# Reading a nanobody interface, edit by edit

The target was the Vibrio hydrogen peroxide-inducible genes activator, possibly a single domain of it: MLPVLKQEYPDSNIDIVEEQSHVLVEMVHSGEIDTAVLAMPYPCDGLLTLEFWQEDFYWIALDGEANTKQTEITSQQLQETNLMLLKDGHCLKDHILDACRFSDDTNNQEYRATSLNTLIQMVMSGLGTTLVPEMAIKQLVTHYPVLSAIHLNEPSPHRRIALAFRPNYVDITTLQLLAKISKQSLMEH

The starting binder was a 117-residue nanobody: QVQLVESGGGLVQPGGSLRLSCAASRSIANFQHMGWYRQAPGKERESVASHSYIDFTNYADSVKGRFTISRDNAKNTVYLQMNSLKPEDTAVYYCTTRERGEEEYSWGQGTQVTVSS

A model of the two together, with the target as the first chain:
Amino acid sequence: MLPVLKQEYPDSNIDIVEEQSHVLVEMVHSGEIDTAVLAMPYPCDGLLTLEFWQEDFYWIALDGEANTKQTEITSQQLQETNLMLLKDGHCLKDHILDACRFSDDTNNQEYRATSLNTLIQMVMSGLGTTLVPEMAIKQLVTHYPVLSAIHLNEPSPHRRIALAFRPNYVDITTLQLLAKISKQSLMEH
Amino acid sequence: QVQLVESGGGLVQPGGSLRLSCAASRSIANFQHMGWYRQAPGKERESVASHSYIDFTNYADSVKGRFTISRDNAKNTVYLQMNSLKPEDTAVYYCTTRERGEEEYSWGQGTQVTVSS
């Protein structure tokens, strides 16, 4: 994304900060950053959002697990797997629960992993299976050919990506441009 | 919604090959998900092959190694190459796609594939 922005708009000045969603929301509120890229829905009371991307989830398991021999997996079939989710408060967990129409009190095992990378290492170790966003699949299957990725057969899109910003932010045109460039960069991959 | 037209079905002997085409009315470069389904008489429709926008492909185990999904963005066409066909592959084959930003999938009307001697 950033190289495309510099190529098309060489005078732009963009600083990037990586943080957990709740920290980014606080930073947008305080004015420390102009906008945040968030996966929606996410609690960001008092902010506006501009959606620019949608994705589906894919089920990740070691090749040879039950249900890896099909193109789709349903939420009902996932209940038969050792599905690992991120710990409470991570927005990816909430989006998975919504997409699968699970309640937070389902029989899913919750390991205390705080990142998707840690969940993938746990899958590689045989501890269970997980769900990942579509944009992560190409890197995962390239680096870990023993993994299978199976599309989640639930109503789409499973995940939405948006820019969050203050309602009084004066340069909406710049945000719309950023969203467009981000979308174009994602489409090229 | 985008219009999808399948073609390339027909009668073929066991061990033969067919190539199905799915012509789209709009650019397939913007498709989030593409796939082929089939439905044999008296059976439920089943997914046969899928293709994501990142060119990740998956196949049902019953066709893996024999069928290949592909796309040609310049022709706005999704393909299903079917080799080593068996009588069990006899079905109506449906193309399905979902454009980025859309909630619903589009479906073609289907093309008949019959494998018999």

The target site combined strand residues (Trp53, Tyr58, Ala149, His151), a helical stretch (Glu134 to Val141) and loops bearing Asp56, Thr71, Glu72 and Ser156. Numbering is sequential along each chain, without an antibody scheme. All structures and binding effects were computed, and none was tested experimentally.

## Mutant 1

The edits p.Gln32Glu/p.Asn58Thr altered two hydrogen bonders. CDR1's Gln32 had bonded to target Glu134 and the Gln54 backbone; CDR2's Asn58 had bonded to the target's Ala149 backbone and lain against Thr71. Predicted affinity fell sharply, and no reliable pose emerged. Placing an acid near target Glu134 may have hurt, as may shortening residue 58.

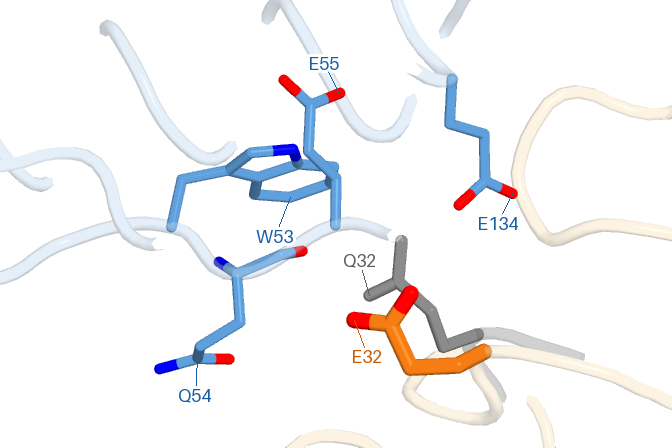
Binder edit p.Gln32Glu near target Gln54 and Glu134, with the old side chain gray, the new orange and target residues blue. These views use one predicted model apiece and draw its polar contacts as dashes; only those that persist from model to model count as bonds in the text.

## Mutant 2

Before p.Phe56Arg/p.Arg100Thr, CDR2's Phe56 rested on target Tyr58, Ile137, Val141 and Ala149, and CDR3's Arg100 on target Trp53. The mutant badly underperformed in silico and could not be placed confidently. A charge probably suited that hydrophobic patch poorly, though either edit could have been responsible.

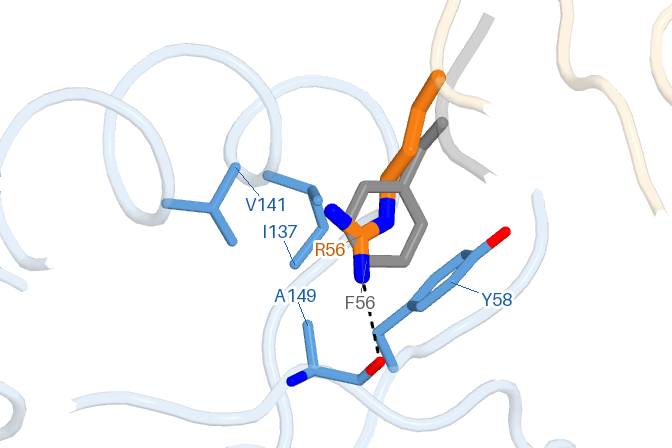
Binder edit p.Phe56Arg beside target Tyr58, Ile137, Val141 and Ala149.

## Mutant 3

With p.His33Phe/p.Arg100Leu, hydrophobic residues replaced CDR1's His33, which touched target His151, and Arg100, which touched target Trp53. The predicted loss was large, leaving no trustworthy pose. One or both positions may have needed polar groups.

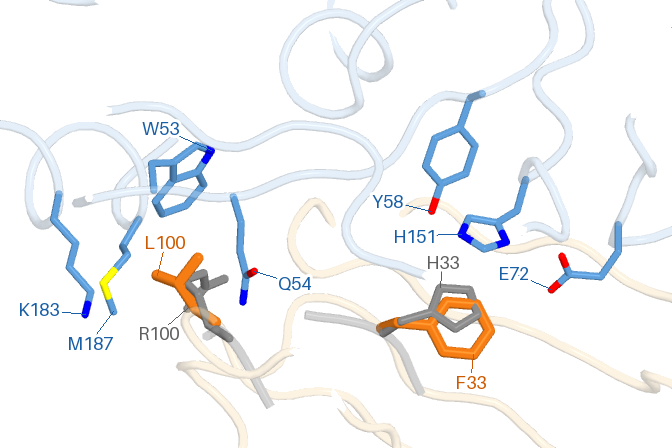
Binder edits p.His33Phe/p.Arg100Leu with target Trp53, Gln54, Glu72 and His151.

## Mutant 4

The edit p.Ser52Thr added a methyl group to a CDR2 serine that grazed target Tyr58 and Glu134. This alone was predicted to weaken binding greatly, and the pose became uncertain. The position probably had little room for a larger side chain.

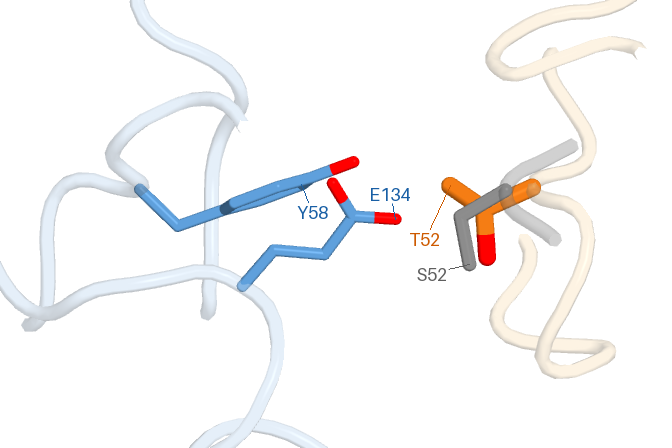
Binder edit p.Ser52Thr near target Tyr58 and Glu134.

## Mutant 5

Next, p.His33Phe/p.Ser52Met changed the histidine against target His151 and the serine near target Tyr58 and Glu134. The mutant fell far behind in silico, without a dependable pose. Crowding at 52 was plausible, but phenylalanine could also have contributed.

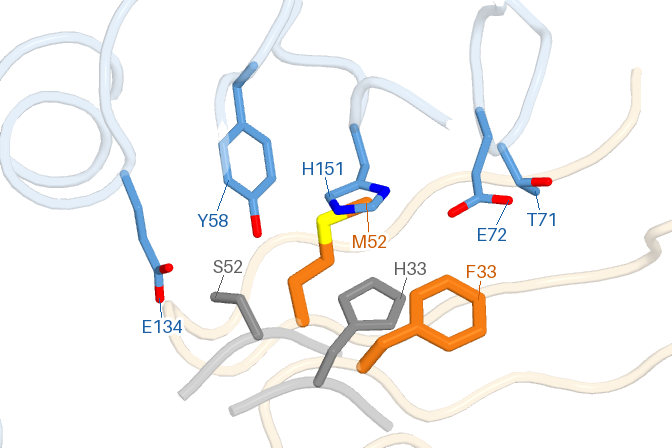
Binder edits p.His33Phe/p.Ser52Met with target Tyr58, Glu72, Glu134 and His151.

## Mutant 6

The pair p.Ser52Ile/p.Tyr53Phe removed hydroxyls from that serine and its CDR2 neighbor Tyr53, which leaned on target Trp53 and Glu134. Predicted affinity dropped steeply, and placement was again unreliable. This fitted a size limit at 52, leaving the tyrosine hydroxyl's importance unresolved.

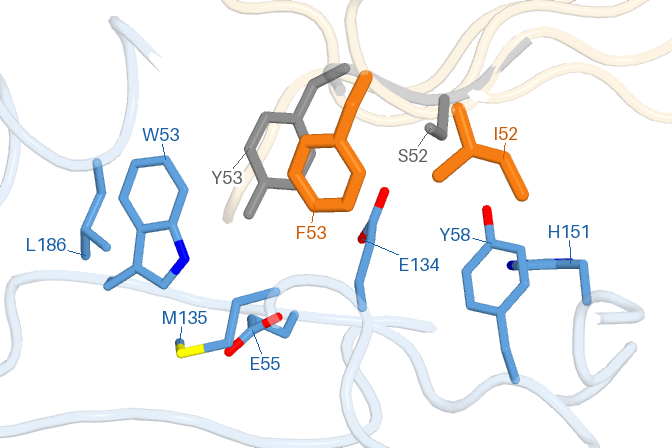
Binder edits p.Ser52Ile/p.Tyr53Phe, laid onto the earlier pose, near target Trp53, Tyr58 and Glu134.

## Mutant 7

In p.Ile54Leu, an isomer replaced the CDR2 isoleucine touching target Ile137 and Lys138. The mutant outperformed the start in silico and became the current lead.

Leu54 packed against target Trp53 and Glu134. Its backbone hydrogen-bonded to Glu134, as did binder Ser52 and the Tyr53 backbone. Binder His33 gained a bond to target Glu72, although Arg98 lost its salt bridge to target Asp56. Moving the side-chain branch outward probably let CDR2 settle around Glu134.

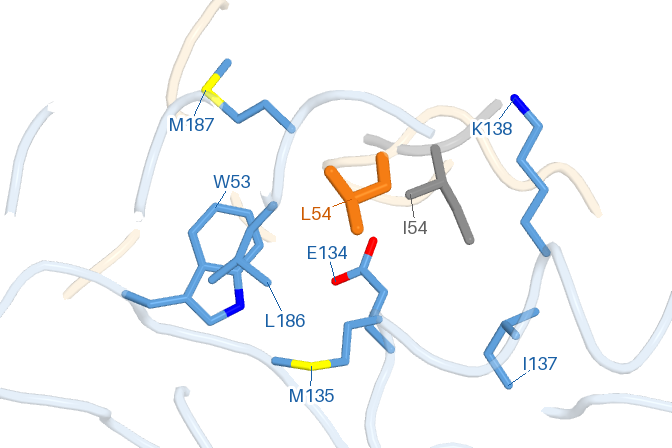
Binder edit p.Ile54Leu among target Trp53, Glu134, Ile137 and Lys138.

## Mutant 8

The edit p.Asn58Tyr put a ring where asparagine had touched target Thr71 and bonded to the Ala149 backbone. It was predicted to diminish binding severely, and no credible pose remained. Tyrosine, like threonine earlier, probably could not reproduce the amide's fit and hydrogen bond.

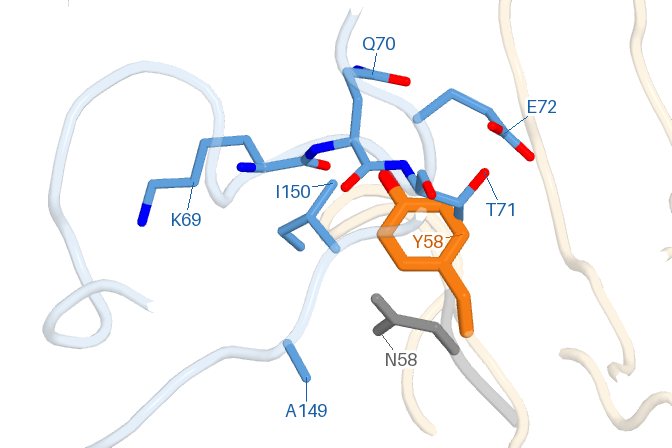
Binder edit p.Asn58Tyr, laid onto the earlier pose, near target Thr71 and Ala149.

## Mutant 9

Before p.Ser50Gly/p.Arg98Tyr, CDR2's Ser50 skimmed target Thr71, while CDR3's Arg98 bonded to the target's Glu154 backbone and lay along Pro155 and Ser156. A large predicted loss followed, with the pose unresolved. Losing a positive charge near an acidic surface, or loosening CDR2, might explain it.

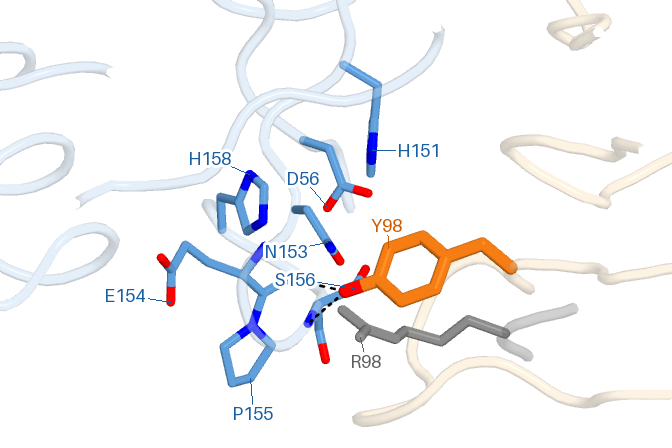
Binder edit p.Arg98Tyr near target Asp56, Glu154, Pro155 and Ser156.

## Mutant 10

The edits p.Tyr59Thr/p.Glu102Gly shrank two peripheral residues: CDR2's Tyr59 brushed target Lys69 and Thr71, and CDR3's Glu102 brushed target Ser156. Predicted affinity rose, making this the current lead.

Both replacements made only marginal contact. Binder Arg98 regained its salt bridge to target Asp56 while releasing the Glu154 backbone, and binder Asp61 lost a salt bridge to target Lys69. CDR3 may have shifted favorably, but neither edit was isolated.

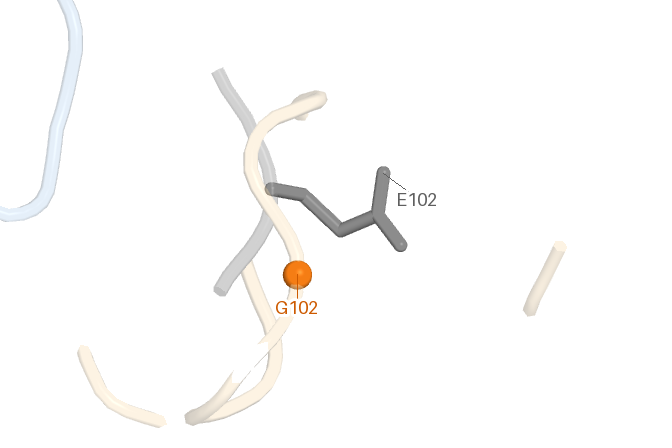
Binder edit p.Glu102Gly, with no target residue close enough to draw.

## Mutant 11

The pair p.Ala29Ser/p.Phe56Tyr added hydroxyls to CDR1's Ala29, which had no steady contact, and Phe56, on target Tyr58, Ile137, Val141 and Ala149. It brought a predicted gain and became the current lead.

Tyr56 kept that packing, except with Val141, and hydrogen-bonded to the target's Ala149 backbone. Framework Tyr37 now engaged target Glu72 and Asn153. Ser29 still lacked steady contact, so tyrosine was the likelier, though unproven, contributor.

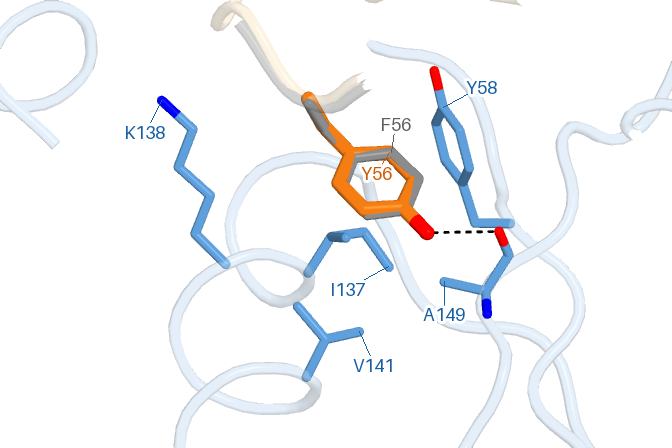
Binder edit p.Phe56Tyr beside target Tyr58, Ile137, Val141 and Ala149.

## Mutant 12

The edits p.Leu54Ile/p.Glu103Arg replaced the leucine on target Trp53 and Glu134 and reversed the charge of CDR3's Glu103, whose backbone bonded to that of target Ser156. The mutant underperformed the current lead in silico.

Ile54 kept similar contacts, but Arg103 lacked the backbone bond, and binder Tyr37 let go of target Glu72 and Asn153. The binder may have shifted as a whole.

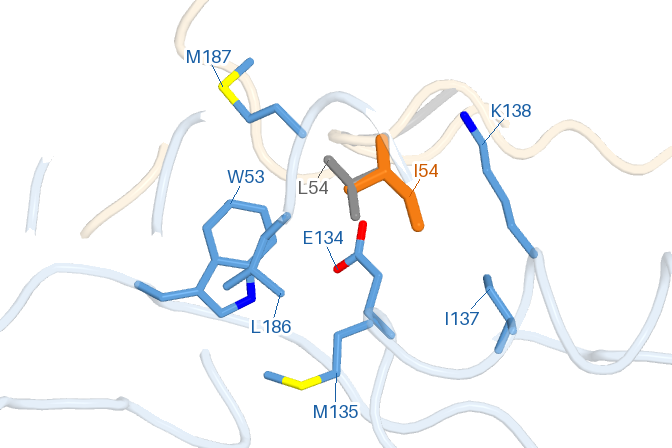
Binder edit p.Leu54Ile among target Trp53, Glu134, Ile137 and Lys138.

## Mutant 13

With p.Ser50Arg/p.Tyr56Phe, a serine grazing target Thr71 and Glu72 grew, and the tyrosine bonded to target Ala149 lost its hydroxyl. Binding was predicted to weaken substantially.

Arg50 formed a salt bridge with target Glu72 and a hydrogen bond to target Tyr58. However, binder His33 lost its bond to Glu72, and Phe56 made none to Ala149. The new salt bridge may have come at the expense of better-placed contacts.

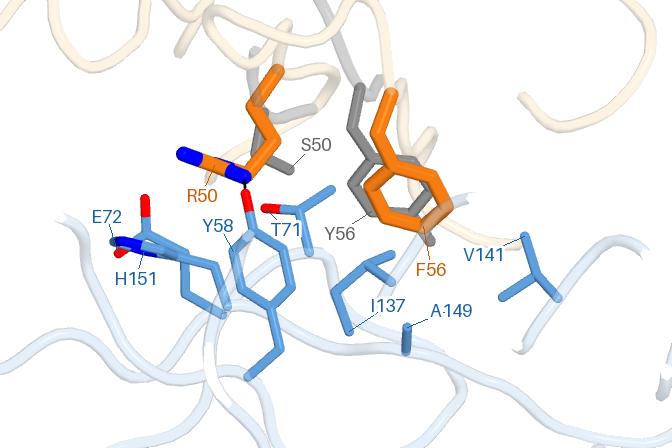
Binder edits p.Ser50Arg/p.Tyr56Phe with target Tyr58, Thr71, Glu72 and Ala149.

## Mutant 14

The pair p.Ser50Glu/p.Arg100Lys changed the same serine and Arg100, which now lay against target Gln54 and bonded to its backbone. Predicted affinity fell.

Glu50 sat near target Glu72, and Lys100 near target Lys183, making two like-charge pairs. Repulsion was a likely cause, alongside lost bonds from binder residues 33 and 100.

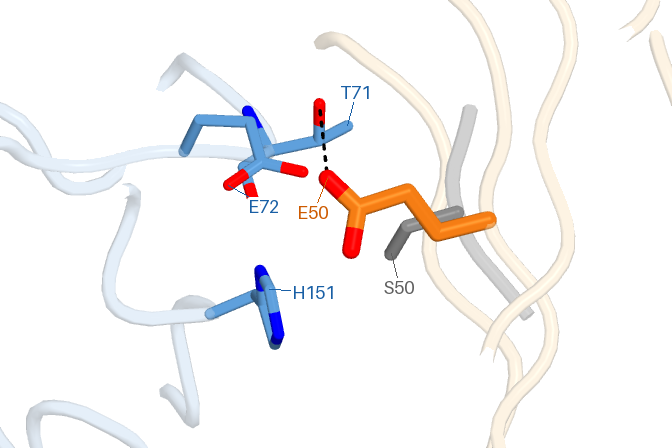
Binder edit p.Ser50Glu near target Thr71, Glu72 and His151.

## Mutant 15

In p.Leu54Ile/p.Glu103Asp, isoleucine replaced the leucine on target Trp53 and Glu134, and a shorter acid replaced the glutamate backbone-bonded to target Ser156. The result was a predicted loss.

Ile54 lacked the backbone bond to target Glu134, Asp103 merely brushed Ser156, and binder Tyr37 again disengaged. This agreed with leucine's advantage in mutant 7, although the second edit could also have mattered.

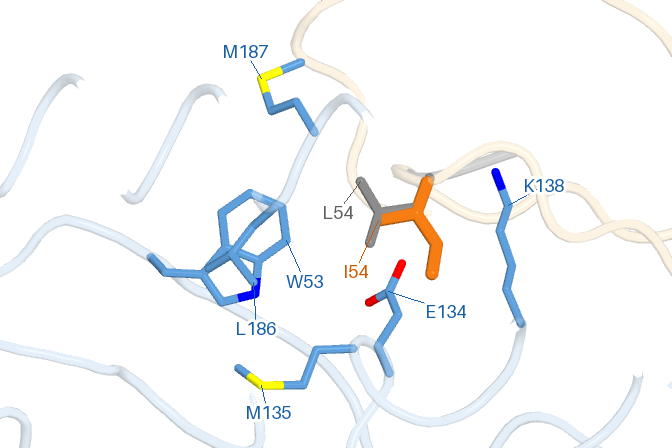
Binder edit p.Leu54Ile among target Trp53, Glu134 and Lys138.

## What the target wanted

Mutant 11 was best overall, carrying p.Ala29Ser/p.Ile54Leu/p.Phe56Tyr/p.Tyr59Thr/p.Glu102Gly. It far outperformed the start in silico, with a moderately confident interface.

Its sequence was: QVQLVESGGGLVQPGGSLRLSCAASRSISNFQHMGWYRQAPGKERESVASHSYLDYTNTADSVKGRFTISRDNAKNTVYLQMNSLKPEDTAVYYCTTRERGGEEYSWGQGTQVTVSS

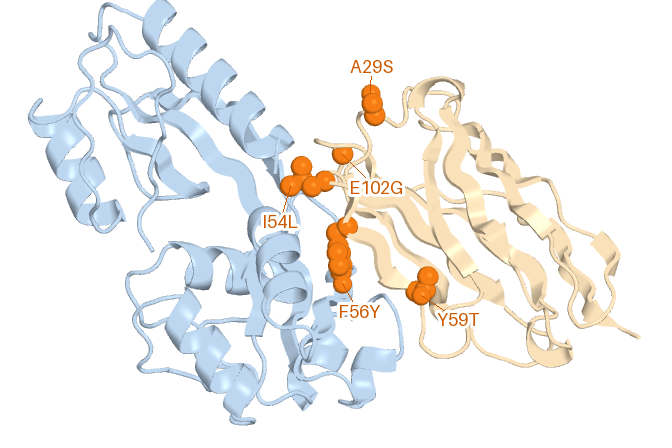
The final complex, with the target pale blue, the binder pale orange and side chains differing from the start as orange spheres.

The predictions favored a closely fitted CDR2: small Ser52 bonding to target Glu134, Leu54 against target Trp53, and Asn58 bonding to the target's Ala149 backbone. Single edits supported these three choices. Paired edits suggested Tyr56 on the hydrophobic patch, with a further bond to Ala149, and compact residues at 59 and 102.

Around this core, the favored design kept polar partners: Gln32 for target Glu134, His33 for target Glu72, Tyr37 for target Asn153, and arginines at 98 and 100 for target Asp56 and Gln54. The predictions argued against bulk at 52, isoleucine at 54 and replacing Asn58 and, less decisively, against charges at 50 or 56 and an acid at 32.